# Designing a minibinder against TcrA

On the transcriptional regulatory protein TcrA from Bacillota, the binder covers one face of a helix and the neighbouring strands and loops. This surface mixes small polar, hydrophobic and positively charged side chains. The binder, 64 residues long, meets it with its second and third helices.

Target sequence: MEKPFHLQELEARIRSLTRRKFVQNDICLKCGEIKFDTIKREAYAKEEPVPLTRKENGILEYLLINIGRPVSQEELIEHVWDAAADSFSGAIRVHMSSLRKKLKAKLGYDPIQNKVGEGYKIREKSDR

Starting binder: SIDFEAAEEEGLELAKGGDYRSAYILEQYLNYLMGKVESPYEEHRLMSIFARIFAIVDRKIANQ

The predicted pose of the binder on its target:
Amino acid sequence: MEKPFHLQELEARIRSLTRRKFVQNDICLKCGEIKFDTIKREAYAKEEPVPLTRKENGILEYLLINIGRPVSQEELIEHVWDAAADSFSGAIRVHMSSLRKKLKAKLGYDPIQNKVGEGYKIREKSDR
Amino acid sequence: SIDFEAAEEEGLELAKGGDYRSAYILEQYLNYLMGKVESPYEEHRLMSIFARIFAIVDRKIANQ
Repeated sequence: MEKPFHLQELEARIRSLTRRKFVQNDICLKCGEIKFDTIKREAYAKEEPVPLTRKENGILEYLLINIGRPVSQEELIEHVWDAAADSFSGAIRVHMSSLRKKLKAKLGYDPIQNKVGEGYKIREKSDR
Repeated sequence: SIDFEAAEEEGLELAKGGDYRSAYILEQYLNYLMGKVESPYEEHRLMSIFARIFAIVDRKIANQ
């Protein structure tokens, strides 16, 4: 059986919040200079389009939904990967590297942090 | 241009640690190489090489 996209998460947000709040949050997901249009499935950085693959879109969308916490490799595989089509899906790190490269090229900094042993986290800015 | 044989050799050496730190360092190395990519061919070839190397290190981590 084909895995639904974000159906469970979408339904939970609708049931616990008004439909209008969920729709506003799901039309465009934002973190700093990054925007993801969930309807068109298009990513933008500094208002410029960032062409991403289907996998990269899925990873970015999921990280944006979960701003503020690390997302493990296992969680990304479970939510983003299609088990039937992704028998080599243990290679999520290479797709992540491609996504980070594309975002960095537009932003001038890498917005994705890898917290060792915990997973990946998107953040609003490079504060040092 | 990227020397893919050297990249694979160094990647396999970095993967020998078989732990989370080794996986992190290996990922940083891939990110460095991805910054040098000049074509879709180079990108795809790096991804193919490193997917296999990451499978090795992640399997070692899972067996801990």

Every structure and binding outcome here comes from computation, with nothing measured. Each variant is built on and compared with the reference, the best design up to that point. All replacements are in the binder.

## The central patch and the edge beside the strands

What does L30E/A51R do?

Prediction: The pair is expected to reduce affinity sharply. In the reference, binder Leu30 in helix 2 rests on target Val94 and Ser97, while Ala51 in helix 3 meets Val94. The variant has no reliable bound pose. Burying charges against a valine is probably costly, but the two effects cannot be separated.

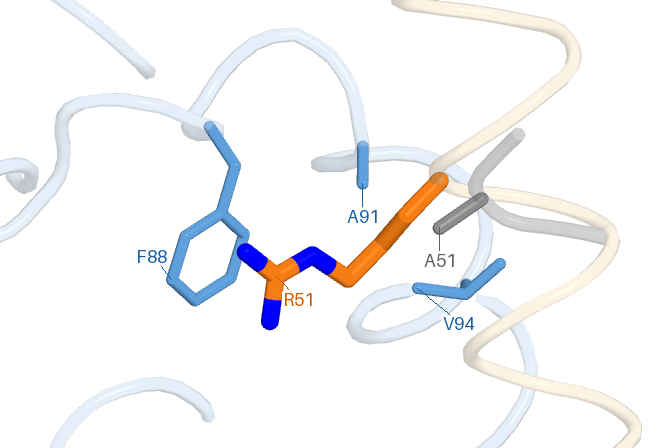
A51R overlaid on the earlier pose near target Phe88, Ala91 and Val94, with the old side chain gray, the new one orange and target residues blue. These views use one predicted model apiece and draw its polar contacts as dashes; the text counts only contacts that most of the models share.

How does Y24F fare?

Prediction: It scores far below the reference. Binder Tyr24 in helix 2 lies against target Asn114 and Val116, whereas the phenylalanine variant cannot be placed with confidence. Only a hydroxyl is removed, and the contacts do not explain so large an effect.

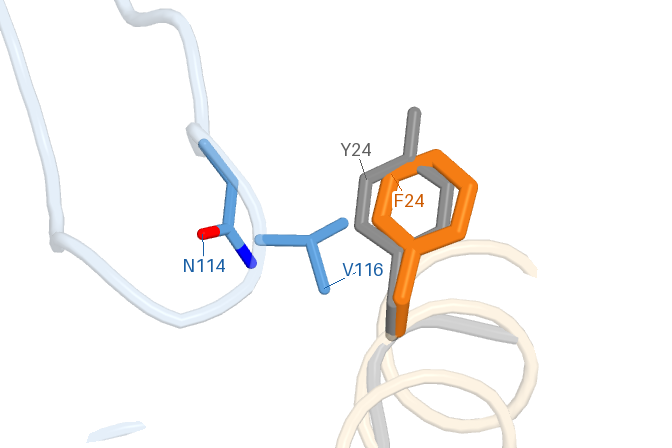
Y24F overlaid on the earlier pose beside target Asn114 and Val116.

What about Y20F, one turn away?

Prediction: Predicted affinity is much lower. Binder Tyr20 covers target Gly117, a loop residue whose lack of a side chain lets a ring approach the backbone. With phenylalanine, the pose is uncertain. The hydroxyl may suit this polar edge, although no hydrogen bond to the target shows that.

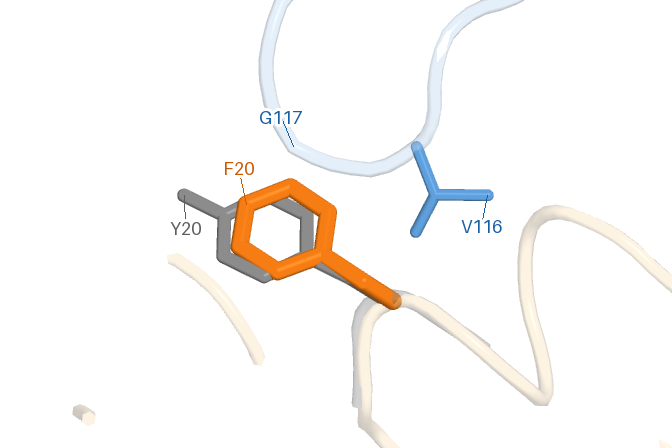
Y20F overlaid on the earlier pose beside target Val116 and Gly117.

## The ends of helix 2 and the middle of helix 3

What follows from G35E?

Prediction: This replacement is predicted to improve binding. Binder Gly35, at the end of helix 2, has no lasting contact with the target. Glutamate reaches target Lys104 and forms a salt bridge, a plausible source of the gain. G35E joins the reference.

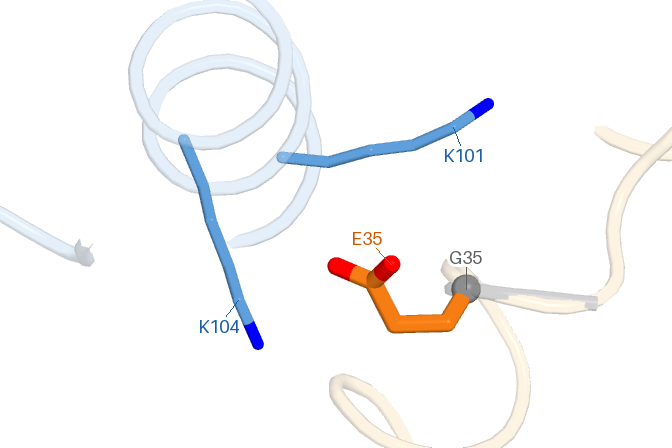
G35E with target Lys101 and Lys104.

What is the effect of F54M?

Prediction: It is predicted to impair binding severely. Binder Phe54 in helix 3 spreads across target Gly90, Arg93 and Val94. Methionine keeps Gly90 and Arg93 but loses Val94, suggesting that a flexible chain covers this patch less well than a broad ring.

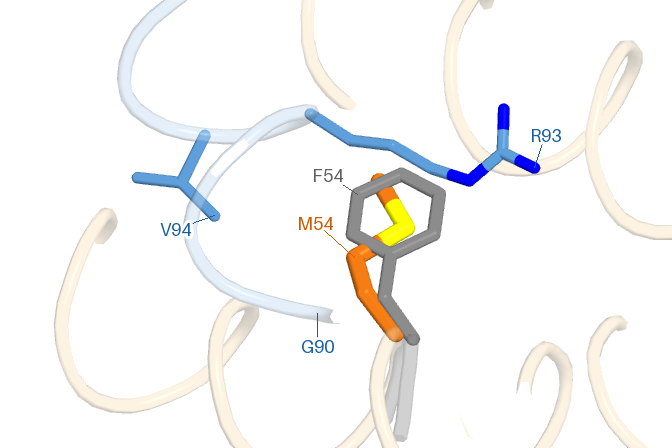
F54M with target Gly90, Arg93 and Val94.

How does R21E compare?

Prediction: The variant scores above the reference. Binder Arg21, early in helix 2, makes no persistent target contact, and glutamate only grazes target Val116. That hardly explains the gain, though reversing the charge may suit a site rich in arginine and lysine. R21E is carried forward.

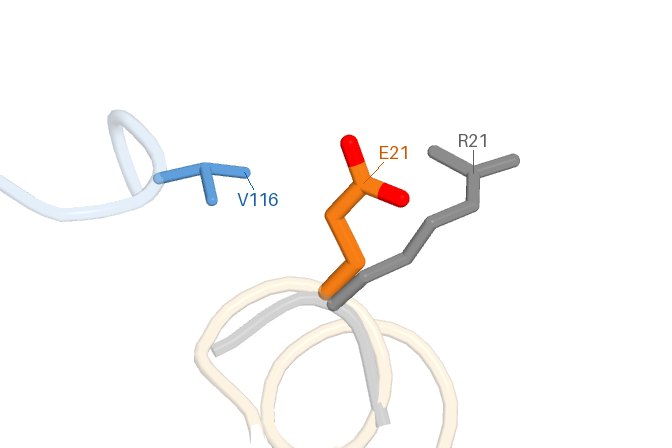
R21E beside target Val116.

What does F54M do with Glu21 in place?

Prediction: Predicted affinity is lower, though less drastically than before. Binder Phe54 here contacts target Arg93 and Val94, while methionine contacts Gly90 and Arg93. Binder Met34 picks up target Ser97, apparently without compensating. Losing Val94 is common to both tests, and Phe54 stays.

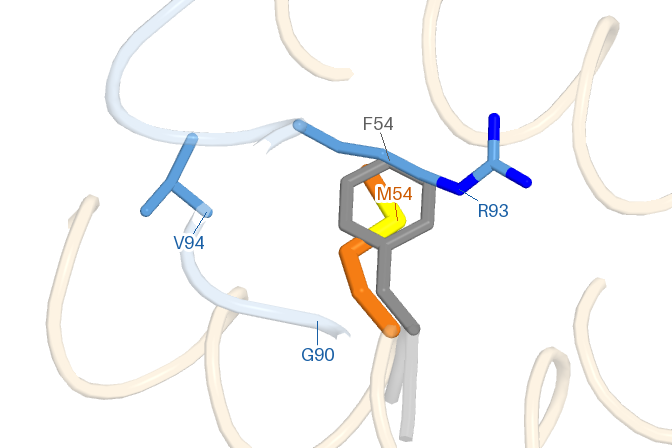
F54M in the Glu21 background, with target Gly90, Arg93 and Val94.

## The polar face of helix 2

What happens with Y20E/N31D?

Prediction: Together they are expected to reduce affinity greatly. Binder Glu20 only brushes target Val116 and Gly117, giving up the tyrosine's packing. Binder Asp31 keeps asparagine's hydrogen bond to target Ser97 and adds a salt bridge to Arg100, but sits near the like-charged Asp110. The pose moves, and binder Met34 loses its packing and backbone hydrogen bond with target Lys101.

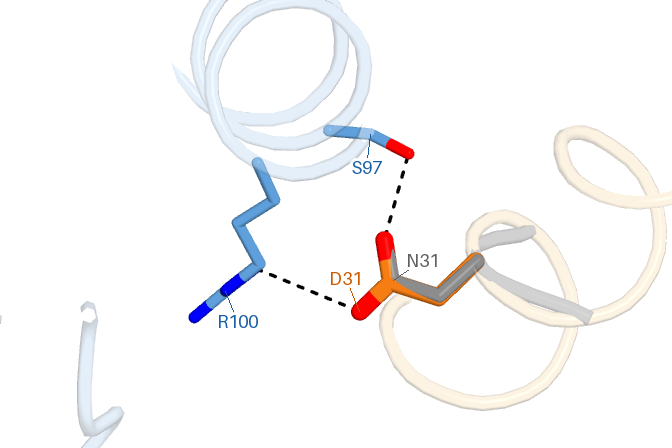
N31D in the Y20E/N31D variant, with target Ser97 and Arg100.

And N31D alone?

Prediction: Predicted affinity is essentially unchanged, so the reference stays. Binder Asp31 again bonds to target Ser97 and Arg100, close to Asp110. Binder Met34 gains contact with Ser97, while Glu35 loses its bridge to target Lys104. Gains and costs may cancel. This points to Y20E as the main problem in the previous pair.

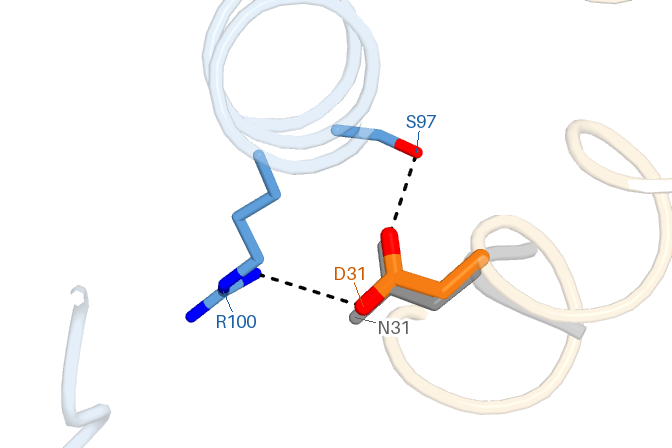
N31D alone, with target Ser97 and Arg100.

Where does E27S/N31S land?

Prediction: It scores far below the reference. Binder Glu27 packs against target Arg93 and Tyr120, forms a salt bridge with Arg93, and hydrogen-bonds to Asn114 and Tyr120. Binder Asn31 bonds to target Ser97. With serines, no dependable pose emerges. They are probably too short to sustain this network, though neither replacement is tested alone.

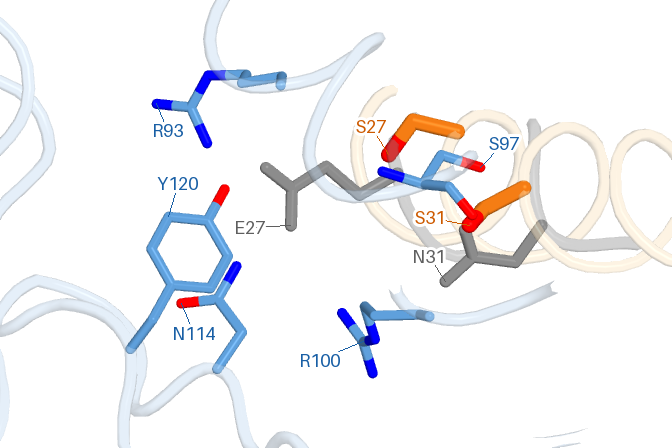
E27S/N31S overlaid on the earlier pose near target Arg93, Ser97, Arg100, Asn114 and Tyr120.

What comes of N31D/E38D?

Prediction: The combination is expected to enhance affinity, and both replacements enter the reference. Binder Asp31 bonds to target Ser97 and Arg100 as before, still near Asp110. Position 38, in the loop after helix 2, has no stable target contact as either residue. Elsewhere, the backbone of binder Val37 and the charge of Glu43 engage target Lys101, and binder Asp58 hydrogen-bonds to target Ser89. The Glu35 bridge to Lys104 is lost.

Since N31D alone makes little difference, the shorter Asp38 may help indirectly by settling the loop. Whether it would do so without Asp31 is untested.

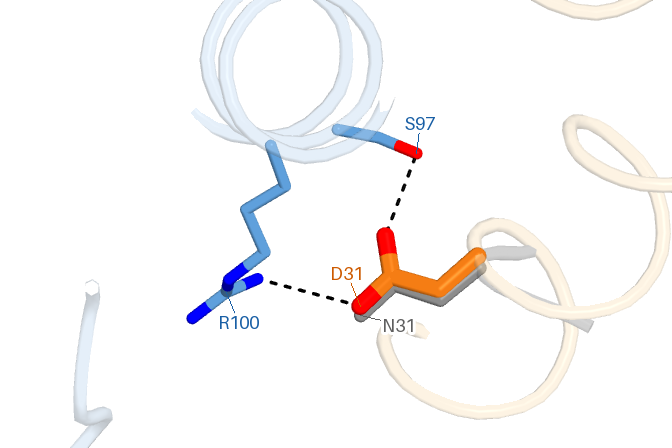
N31D in the N31D/E38D variant, with target Ser97 and Arg100.

What does D31E change?

Prediction: It is predicted to impair binding heavily. Binder Asp31 reaches target Ser97 and Arg100, but the glutamate variant has no trustworthy pose. The charge is the same, so length is the likely issue. An extra methylene could spoil the geometry or bring the carboxylate nearer target Asp110.

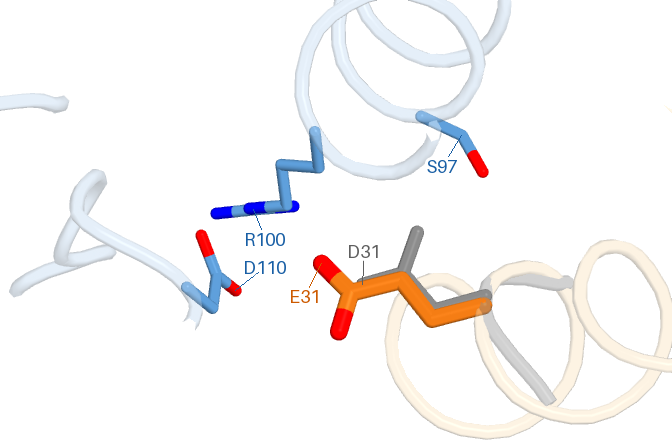
D31E overlaid on the earlier pose near target Ser97, Arg100 and Asp110.

## Helix 3 and the neighbouring face of helix 2

How does D58Y perform?

Prediction: Predicted affinity is far lower. Binder Asp58, late in helix 3, hydrogen-bonds to target Ser89 and pairs with Arg93. With tyrosine, the binder's placement is uncertain. A bulky neutral ring cannot make that salt bridge and may crowd the site.

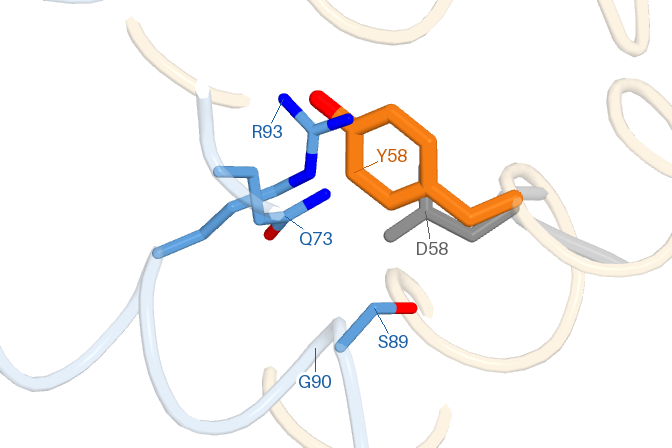
D58Y overlaid on the earlier pose near target Gln73, Ser89, Gly90 and Arg93.

What results from E43R/M47Y?

Prediction: This pair in helix 3 is expected to reduce affinity substantially. Binder Arg43 merely lies against target Lys101, where glutamate forms a salt bridge. Binder Met47 touches target Val94, His95 and Ser98; tyrosine loses His95 but adds a hydrogen bond to the Ser98 backbone. Binder Leu30 also comes away from Val94 and Ser97, and Met34 from Ser98. Charge reversal, extra bulk or both could be responsible.

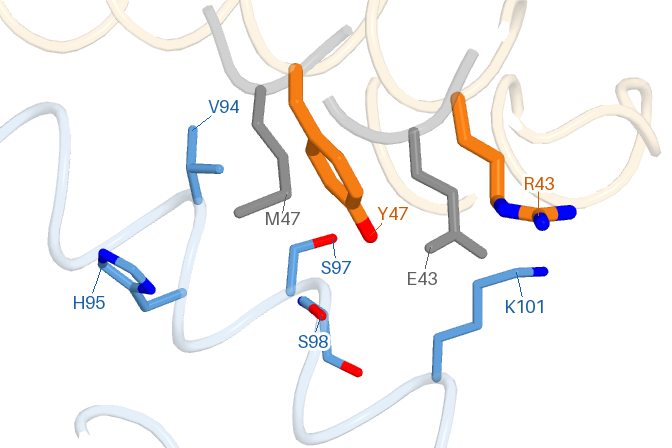
E43R/M47Y with target Val94, His95, Ser97, Ser98 and Lys101.

What about L30N/F50R?

Prediction: The variant scores far below the reference. Binder Leu30 covers target Val94 and Ser97, and Phe50 in helix 3 just skims Val94. No convincing pose is found after the change. As with L30E/A51R, polar groups probably suit the valine poorly, although the binder's own packing could also suffer. Neither replacement is isolated.

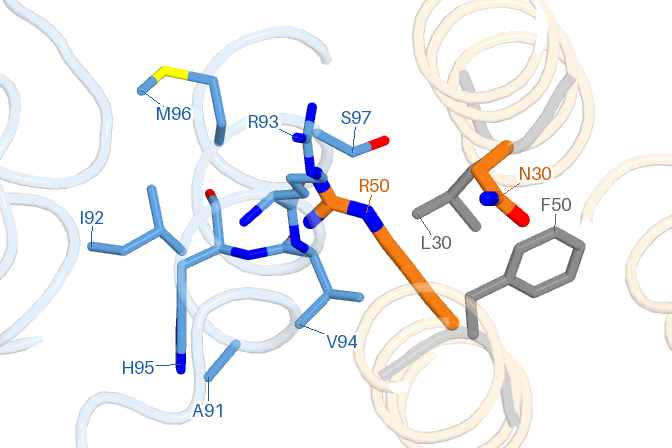
L30N/F50R overlaid on the earlier pose along target Ala91 to Ser97, including Val94.

How does Y24S compare?

Prediction: It scores about level with the reference and is not kept. Serine retains only a light touch on target Asn114 and Val116, where binder Tyr24 packs, so the ring seems dispensable here. Tyrosine and serine both carry a hydroxyl that phenylalanine lacks, hinting that polarity matters. However, Y24F is tested in a different background, and the contacts do not settle the matter.

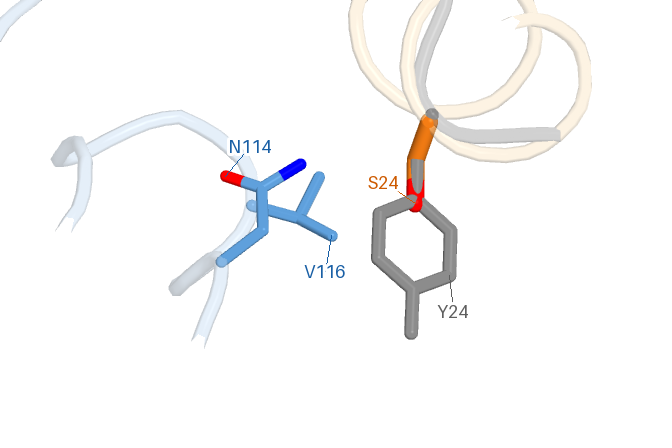
Y24S beside target Asn114 and Val116.

## What this surface asks of a binder

The best design carries R21E/N31D/G35E/E38D. It has a confidently modelled interface, and its predicted affinity is far higher than that of the starting binder.

Final binder: SIDFEAAEEEGLELAKGGDYESAYILEQYLDYLMEKVDSPYEEHRLMSIFARIFAIVDRKIANQ

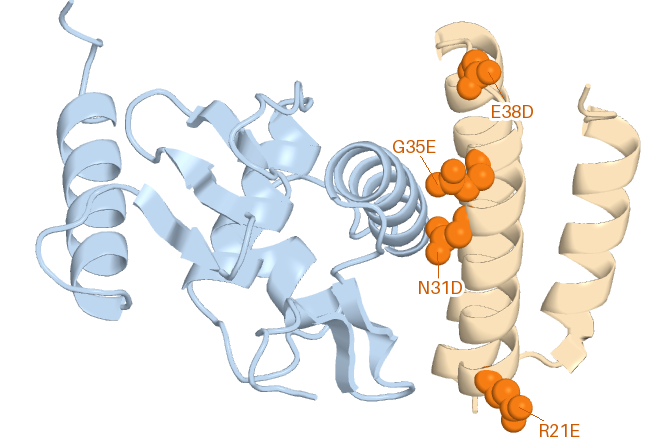
The final complex, with the target pale blue, the binder pale orange and side chains that differ from the start as orange spheres.

The predictions favor a hydrophobic centre around target Val94, formed by binder Leu30, Met47, Ala51 and Phe54. The evidence is most direct at 54, where the ring outperforms methionine; the other positions are changed only in pairs.

Around that centre, they favor acidic binder residues facing the target's positive charges: Glu27 toward Arg93 and Arg100, Asp58 toward Arg93, and Glu43 toward Lys101. Position 31 suits a short aspartate or asparagine bonding to target Ser97, with aspartate preferred in combination with Asp38. Glutamates at 21 and 35 each raise predicted affinity when introduced, although neither holds a firm contact in the final model.

At the edge, the predictions favor tyrosine at 20 over target Gly117, and accept tyrosine or serine at 24. They argue against phenylalanine at either position, polar or charged groups around target Val94, a longer acid at 31, and giving up the acids that pair with the target's arginines and Lys101.